# A minibinder against an enterococcal UbiC transcription regulator-associated domain

The target is a UbiC transcription regulator-associated domain-containing protein from Enterococcus, and the sequence used may cover only one domain. The site spans several β-strands, nearby helical residues and loops at both ends of the chain.

Target sequence: MINKKVRVYQTPLERANTSYDTEVHKEIIHQEKNFYNVLFDNIQVGKVIERRFLIKKDDCPIAFIKSFIPCIHSNIKSNECVNLEKEVDDLLQVKIVKKEFSLTWPTNEEAEILHIIGDGQIIVEKQYLLNRENKIIRYEEESSSPEIFIFEE

Starting binder, 65 residues: MREVFRLLIEAFRLIRSGAPFNFNIIVIYDPDTDLVFVRVEADGEIQEEWVKPEDFKINLRRRRR

Computed backbone of the complex, before any changes:
Amino acid sequence: MINKKVRVYQTPLERANTSYDTEVHKEIIHQEKNFYNVLFDNIQVGKVIERRFLIKKDDCPIAFIKSFIPCIHSNIKSNECVNLEKEVDDLLQVKIVKKEFSLTWPTNEEAEILHIIGDGQIIVEKQYLLNRENKIIRYEEESSSPEIFIFEE
Amino acid sequence: MREVFRLLIEAFRLIRSGAPFNFNIIVIYDPDTDLVFVRVEADGEIQEEWVKPEDFKINLRRRRR
Repeated sequence: MINKKVRVYQTPLERANTSYDTEVHKEIIHQEKNFYNVLFDNIQVGKVIERRFLIKKDDCPIAFIKSFIPCIHSNIKSNECVNLEKEVDDLLQVKIVKKEFSLTWPTNEEAEILHIIGDGQIIVEKQYLLNRENKIIRYEEESSSPEIFIFEE
Repeated sequence: MREVFRLLIEAFRLIRSGAPFNFNIIVIYDPDTDLVFVRVEADGEIQEEWVKPEDFKINLRRRRR
């Protein structure tokens, strides 16, 4: 049985364990865009690192995660640490996690990665990582097939 | 069961059925109070509540079939 739990806080690489394989799928450095400035509380954030993770169990895709870190929040020298997201969150004292879940249609790339058949939709979990001043330090999007979600009491 | 969790469960059942509807779910954890804010909007109904983390035990699991 493959389970996906809604957790209050967990970085993408912390999901790598005996049950799931988590790998860095791609890393992209985005030039400054107004979209990112708006995303991060309407401040000028400069370049943004996007790290993409694929979470799998037995070669079955479970989740595709995009992590967005403003370069001004990243300590490049400490990026020899495997878990950059945790390093940033700890250094900048993330305290509040806001999550938004929505249903949307995948891009062609997301559909291919997550094995979405036909016109199937995905659940997108948006996660905003906030410090004690309610400033957004890091942002995540996690996309999954709705068929891997069931609620249990 | 809290009404916010009832609506959350119903929202995900509707998602899995493939029925068209609008939904939005917001979850905010506040470490200073150690409380979780949950707001669910689904099919025109809105429920929201601050709950203890231990009460937010609804797990999302893959259907077997």

All structures and changes in binding described here are computed, and none is measured in the laboratory. The starting binder, which has no reliable modelled pose, is the first baseline. Each step mutates the current baseline and is compared with it.

## The tail and the first strand

The first step is R63K, in the binder's C-terminal tail, where the arginine has no dependable contacts to describe. With this mutation, the target is predicted to find the binder a tighter partner. K63 rests against the target's I150, perhaps because the slimmer lysine fits this hydrophobic surface more readily. R63K enters the baseline.

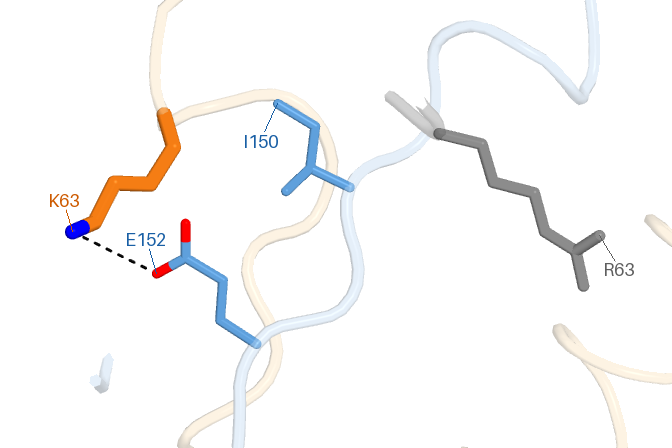
R63K near target I150 and E152, with the old binder laid onto the new pose; the old side chain is gray, the new one orange and target residues blue. Here and below, any dashes link polar atoms that lie close in one sampled model; some don't hold up in repeat predictions, and the text doesn't count them.

V27E changes a valine in the binder's first strand that touches target K99 and shares a backbone hydrogen bond with it. Checked in silico, it looks like a wash. Glutamate keeps both interactions, which may explain the tolerance, although binder contacts with target V6 and R7 disappear elsewhere. Valine stays.

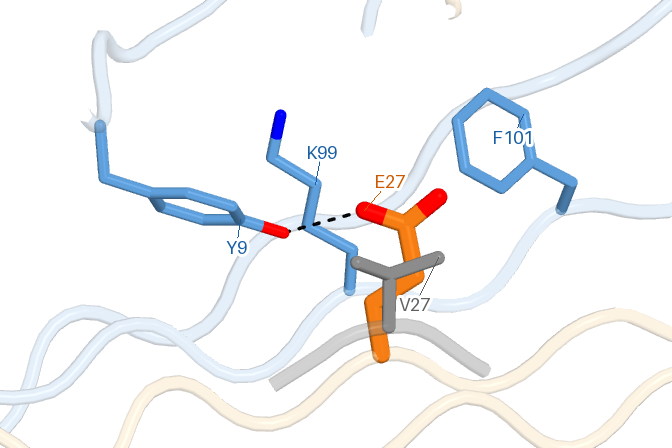
V27E beside target Y9, K99 and F101.

I58M replaces a tail isoleucine that lies against target F151. The mutation likely disfavors complex formation. The variant cannot be placed reliably, so it is only an inference that flexible methionine supports the aromatic ring less well than a branched side chain. I58 is retained.

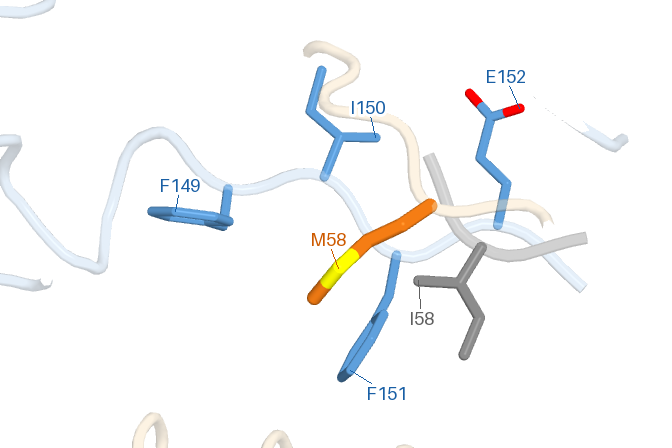
I58M near target F149, I150, F151 and E152, with the variant laid onto the earlier pose.

The next step combines I25L and R61K. Binder I25 contacts target F101 through both side chain and backbone, while R61 only grazes target Y20, I148 and F149. The pair is predicted to make a tighter partner. L25 preserves the F101 interactions, and K61 reaches target M1 and I150 and forms a salt bridge with E152. That bridge may help, but the two effects cannot be separated. Both mutations are carried forward.

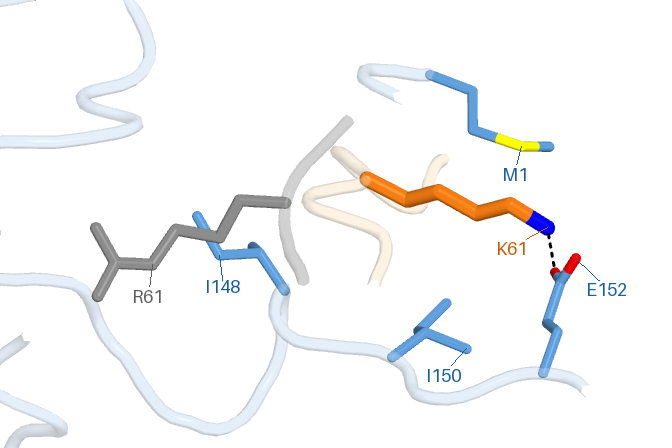
R61K among target M1, I148, I150 and E152, with the old binder laid onto the new pose.

L25A shortens the leucine now paired with target F101. In silico, this looks like a large downgrade, and no dependable pose remains. Alanine can still make backbone hydrogen bonds, so the likely cause is lost hydrophobic cover for the phenylalanine. Leucine stays.

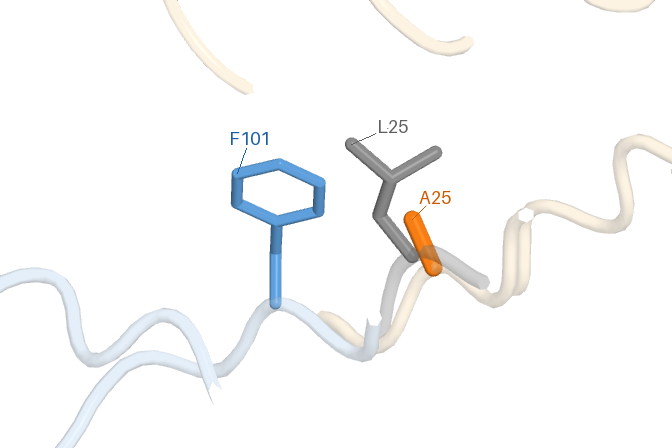
L25A opposite target F101.

## Polar positions and the helix face

K57E reverses the charge of a binder loop residue that only brushes target F151, E152 and E153. It likely leaves complex formation unaffected. E57 makes a salt bridge with target K5, and binder Y29 gains a backbone bond to target V97, but why these bring no net benefit is unclear. The baseline is unchanged.

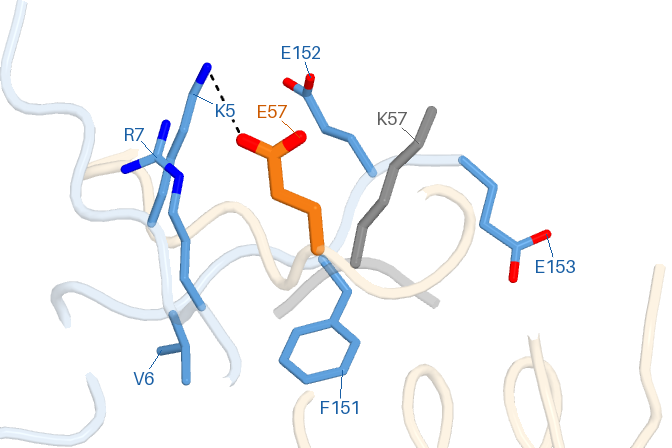
K57E among target K5, V6, R7, F151, E152 and E153.

I15F enlarges a residue of the binder's helix that sits against target L103 and P146. The model predicts a far looser partner, with no trustworthy placement. A rigid ring is plausibly too bulky for the space that isoleucine fills. I15 is kept.

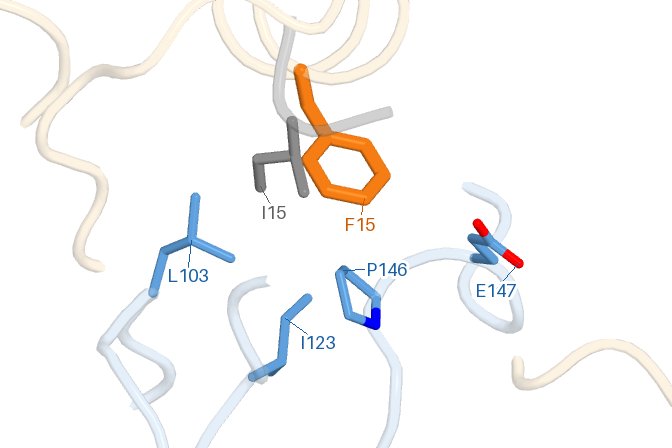
I15F near target L103, I123, P146 and E147.

N24E alters a strand asparagine that hydrogen-bonds to target E100. Computationally, it looks like a severe downgrade, and the pose again becomes uncertain. Glutamate would lose the amide's hydrogen-bond donor and set one negative charge beside another, a probable source of repulsion. Asparagine remains.

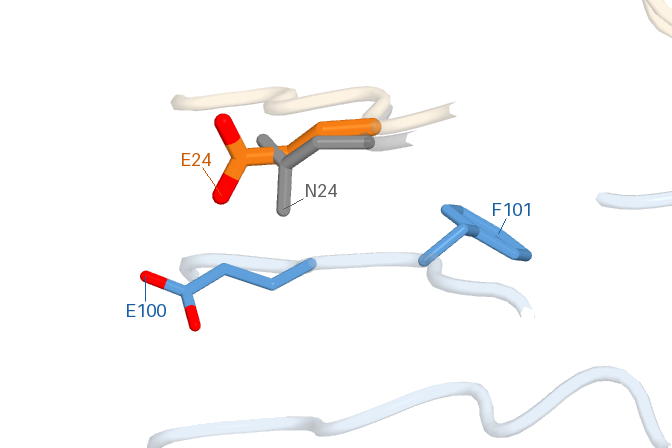
N24E next to target E100 and F101.

D32N and L60V are introduced together. Binder D32 has no consistent target contact, whereas L60 leans on target F149. The pair likely disfavors complex formation. N32 also stays out of contact, and V60 touches both I148 and F149. Valine may fill this surface less well, though removing the aspartate's charge could also matter. Neither mutation is adopted.

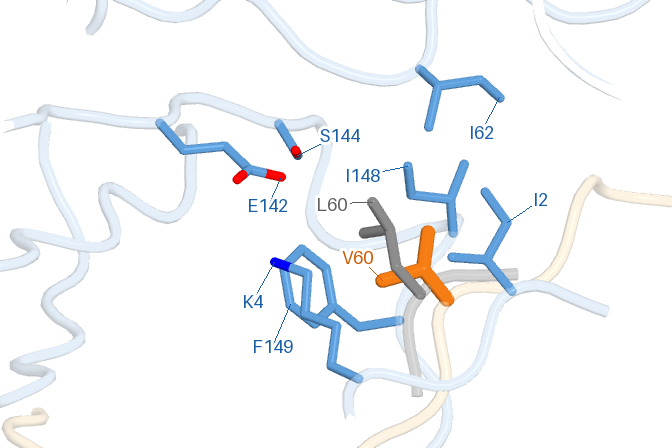
L60V with nearby target residues, including I148 and F149.

## The paired strand and its surroundings

V27I and D30N both fall in the binder's first strand. V27 is backbone-bonded to target K99, and D30 makes no lasting contact. Together they are expected to give the target a tighter partner. I27 keeps the bond and extends to target V8, K99, F101 and F151, while N30 remains uninvolved. Added hydrophobic burial is a plausible reason, although neither mutation is tested alone. Both join the baseline.

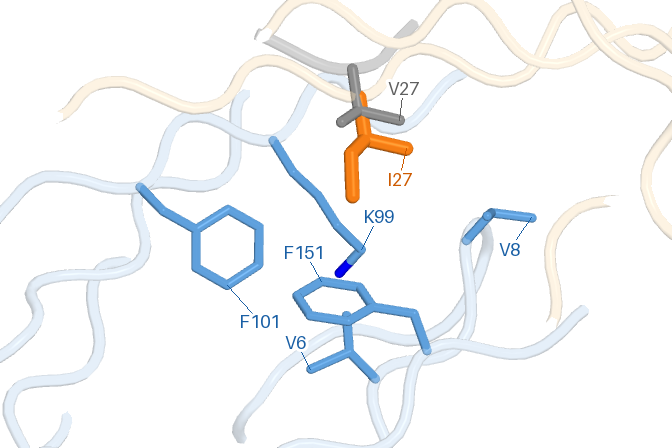
V27I among target V6, V8, K99, F101 and F151.

The following step pairs F12L with N24Q. The helix residue F12 lies against target I123, F149 and F151, and N24 hydrogen-bonds to target E100. In silico, the combination looks like a downgrade. L12 no longer reaches I123, and Q24 loses the bond and merely skims F101. The smaller hydrophobe, the longer amide or both could be responsible. The baseline stands.

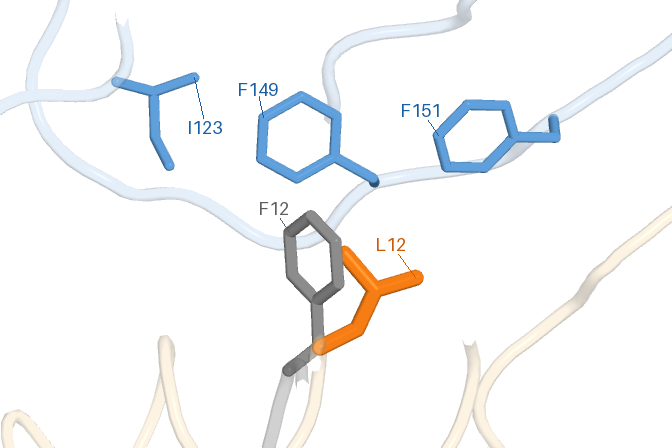
F12L facing target I123, F149 and F151.

P31A replaces a proline just beyond the binder's first strand that touches target K95. It likely favors complex formation. A31 keeps that contact and adds a backbone hydrogen bond to K95. Unlike proline, alanine has a backbone NH and greater conformational freedom, which probably lets the strand pairing extend. The mutation is kept.

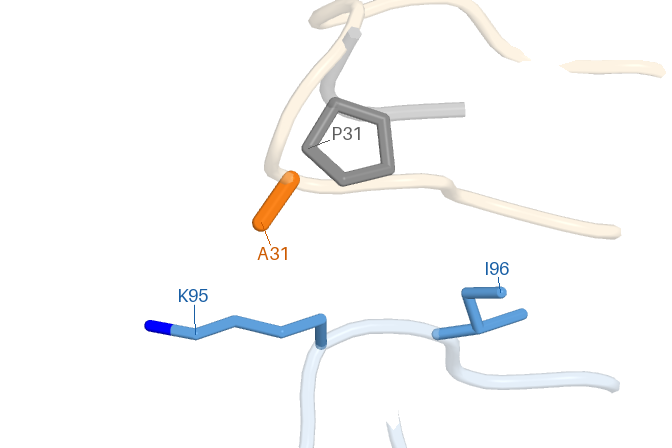
P31A beside target K95 and I96.

P53Y changes a binder loop proline that has only marginal contact with target E153. The target is predicted to find this variant a tighter partner. Y53 lies across target K5, R7 and V8, and binder Y29 gains contacts with target I2 and K5. The broad ring appears well suited to the valine and the aliphatic stems of the basic residues. Y53 enters the baseline.

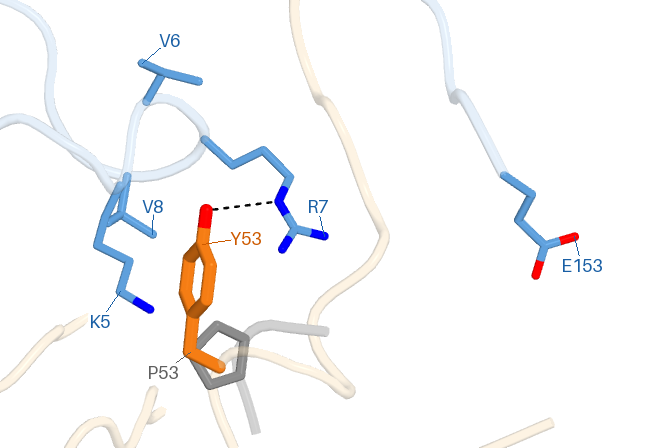
P53Y near target K5, V6, R7, V8 and E153.

## The aromatic patch and terminal segments

F12Y and K63L come next. Binder F12 contacts target I123, F149 and F151, and K63 now shares a backbone-mediated hydrogen bond with target Y20. Checked by computation, the pair looks like a wash. Y12 shifts to F149 and I150, L63 only grazes I150, and binder R16 loses its bond to the F149 backbone. Retaining a ring at position 12 may cushion these changes. Neither mutation is taken up.

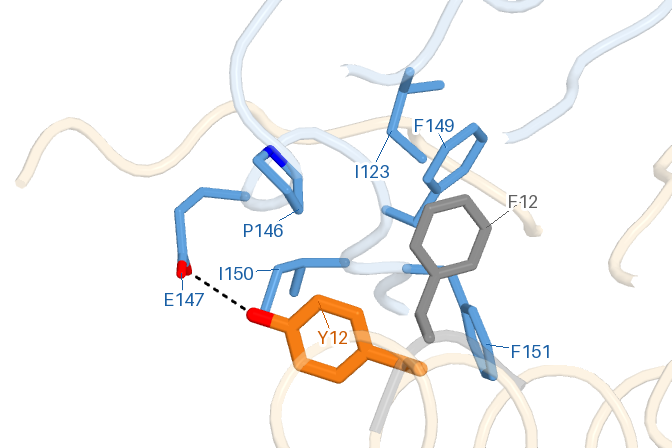
F12Y with surrounding target residues, including I123, F149, I150 and F151.

F23W and I27F enlarge two binder strand residues, which contact target F101 and S102, and K99 and F101, respectively. Together they likely disfavor complex formation strongly. W23 adds target L103 and F27 adds V6, but the pose shifts, breaking the bond from binder N24 to target E100 and parting binder I15 from target P146. Excess bulk at either position may displace the strand. Both are discarded.

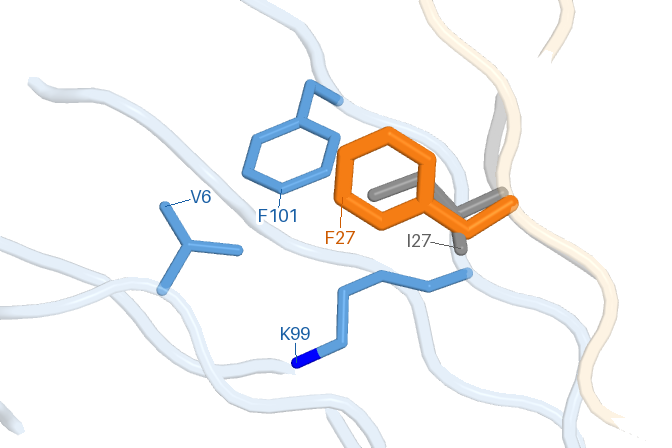
I27F near target V6, K99 and F101.

Y53P and L60I restore the loop proline and alter the branching of a tail residue. Beforehand, Y53 covers target K5, R7 and V8, and L60 meets target F101, F149 and F151. The prediction is a much looser partner. P53 makes no stable contact, while I60 keeps F149 but trades the other rings for K4 and I148. Given the earlier P53Y result, losing tyrosine probably contributes, and the share of L60I is unknown. The baseline is retained.

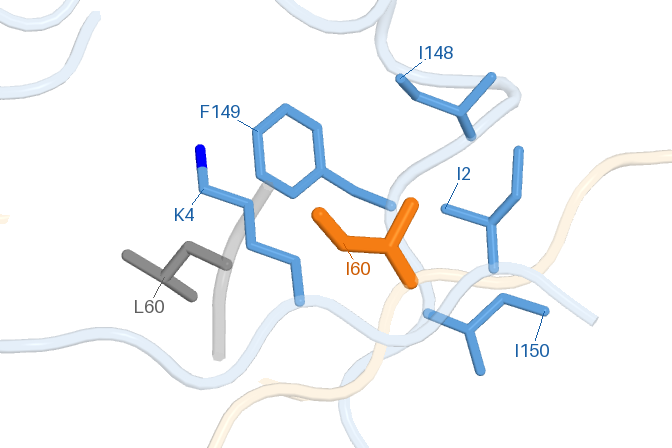
L60I among target I2, K4, I148, F149 and I150, with the old binder laid onto the new pose.

I9L and L25Q alter a helix residue touching target F151 and the strand residue paired with target F101. In silico, they look like a major downgrade. Both new residues keep those contacts, but binder I27 loses side-chain contact with target K99. A polar amide against F101 is a plausible cause, consistent with L25A, although I9L may contribute. Neither is kept.

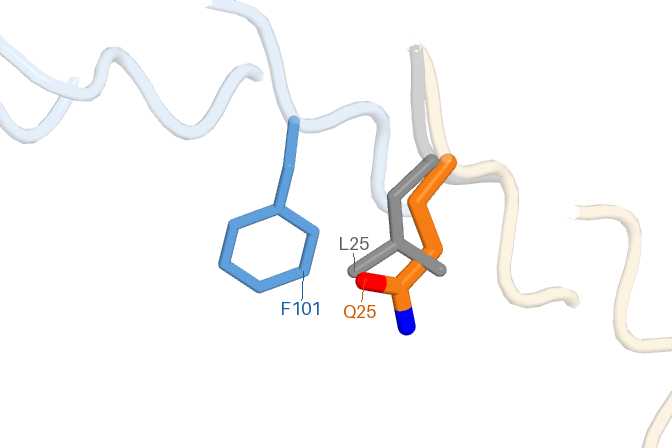
L25Q opposite target F101.

K57Q neutralizes the binder lysine, now in faint contact with target R7 and E152. It likely disfavors complex formation. Q57 only brushes target K4 and E152, binder Y29 loses target I2 and K5, and binder R62 gains salt bridges to target E125 and E142. These mixed changes do not clearly explain the result, particularly as glutamate was tolerated here on an earlier baseline. Lysine stays.

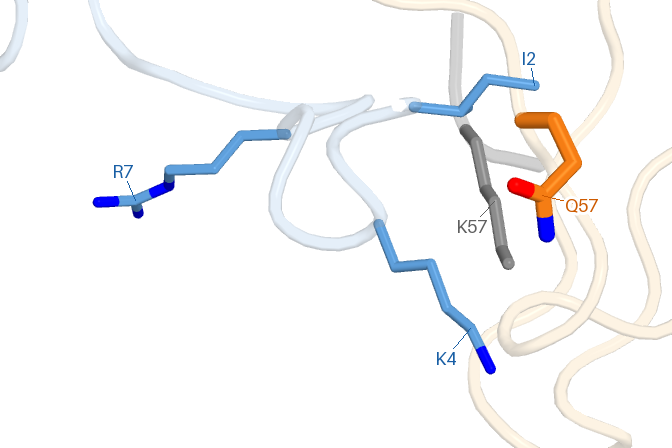
K57Q near target I2, K4 and R7.

## What the target asks of a binder

The best design carries I25L, V27I, D30N, P31A, P53Y, R61K and R63K. It is predicted to bind far better than the start, with a confidently modelled interface.

Final binder: MREVFRLLIEAFRLIRSGAPFNFNLIIIYNADTDLVFVRVEADGEIQEEWVKYEDFKINLKRKRR

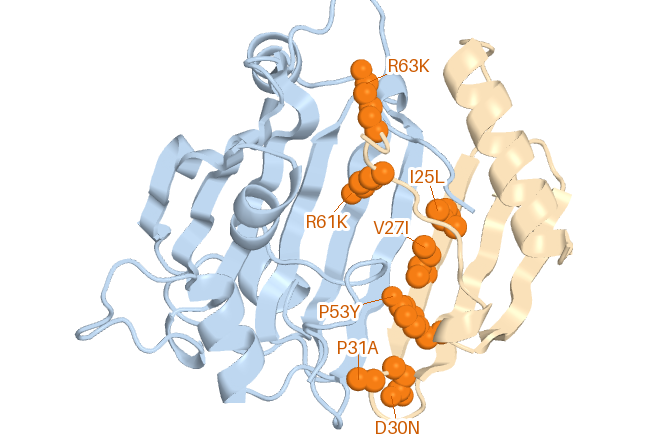
The final complex, with the target pale blue, the binder pale orange and side chains that differ from the start shown as orange spheres.

The predictions favor a binder strand paired with the target's K95 to F101 segment through backbone bonds at binder positions 25, 27, 29 and 31. Position 25 suits leucine, 27 suits isoleucine though it tolerated glutamate, and 31 prefers alanine to proline. Asparagine at 24 supplies a short, neutral partner for target E100.

The hydrophobic surface of target F101, L103, I123, P146, F149 and F151 is met by an aromatic ring at binder position 12 and aliphatic side chains at 8, 9, 15, 58 and 60. Tyrosine at 53 covers the target's N-terminal segment. The tail favors lysine at 63, and in the final model binder K61 forms salt bridges with target E125 and E142.

The predictions argue against alanine at 25, glutamate at 24, phenylalanine at 15, methionine at 58 and glutamine at 57. Less certainly, because these changes come in pairs, they discourage a polar residue at 25, larger rings at 23 and 27, and β-branching at 60.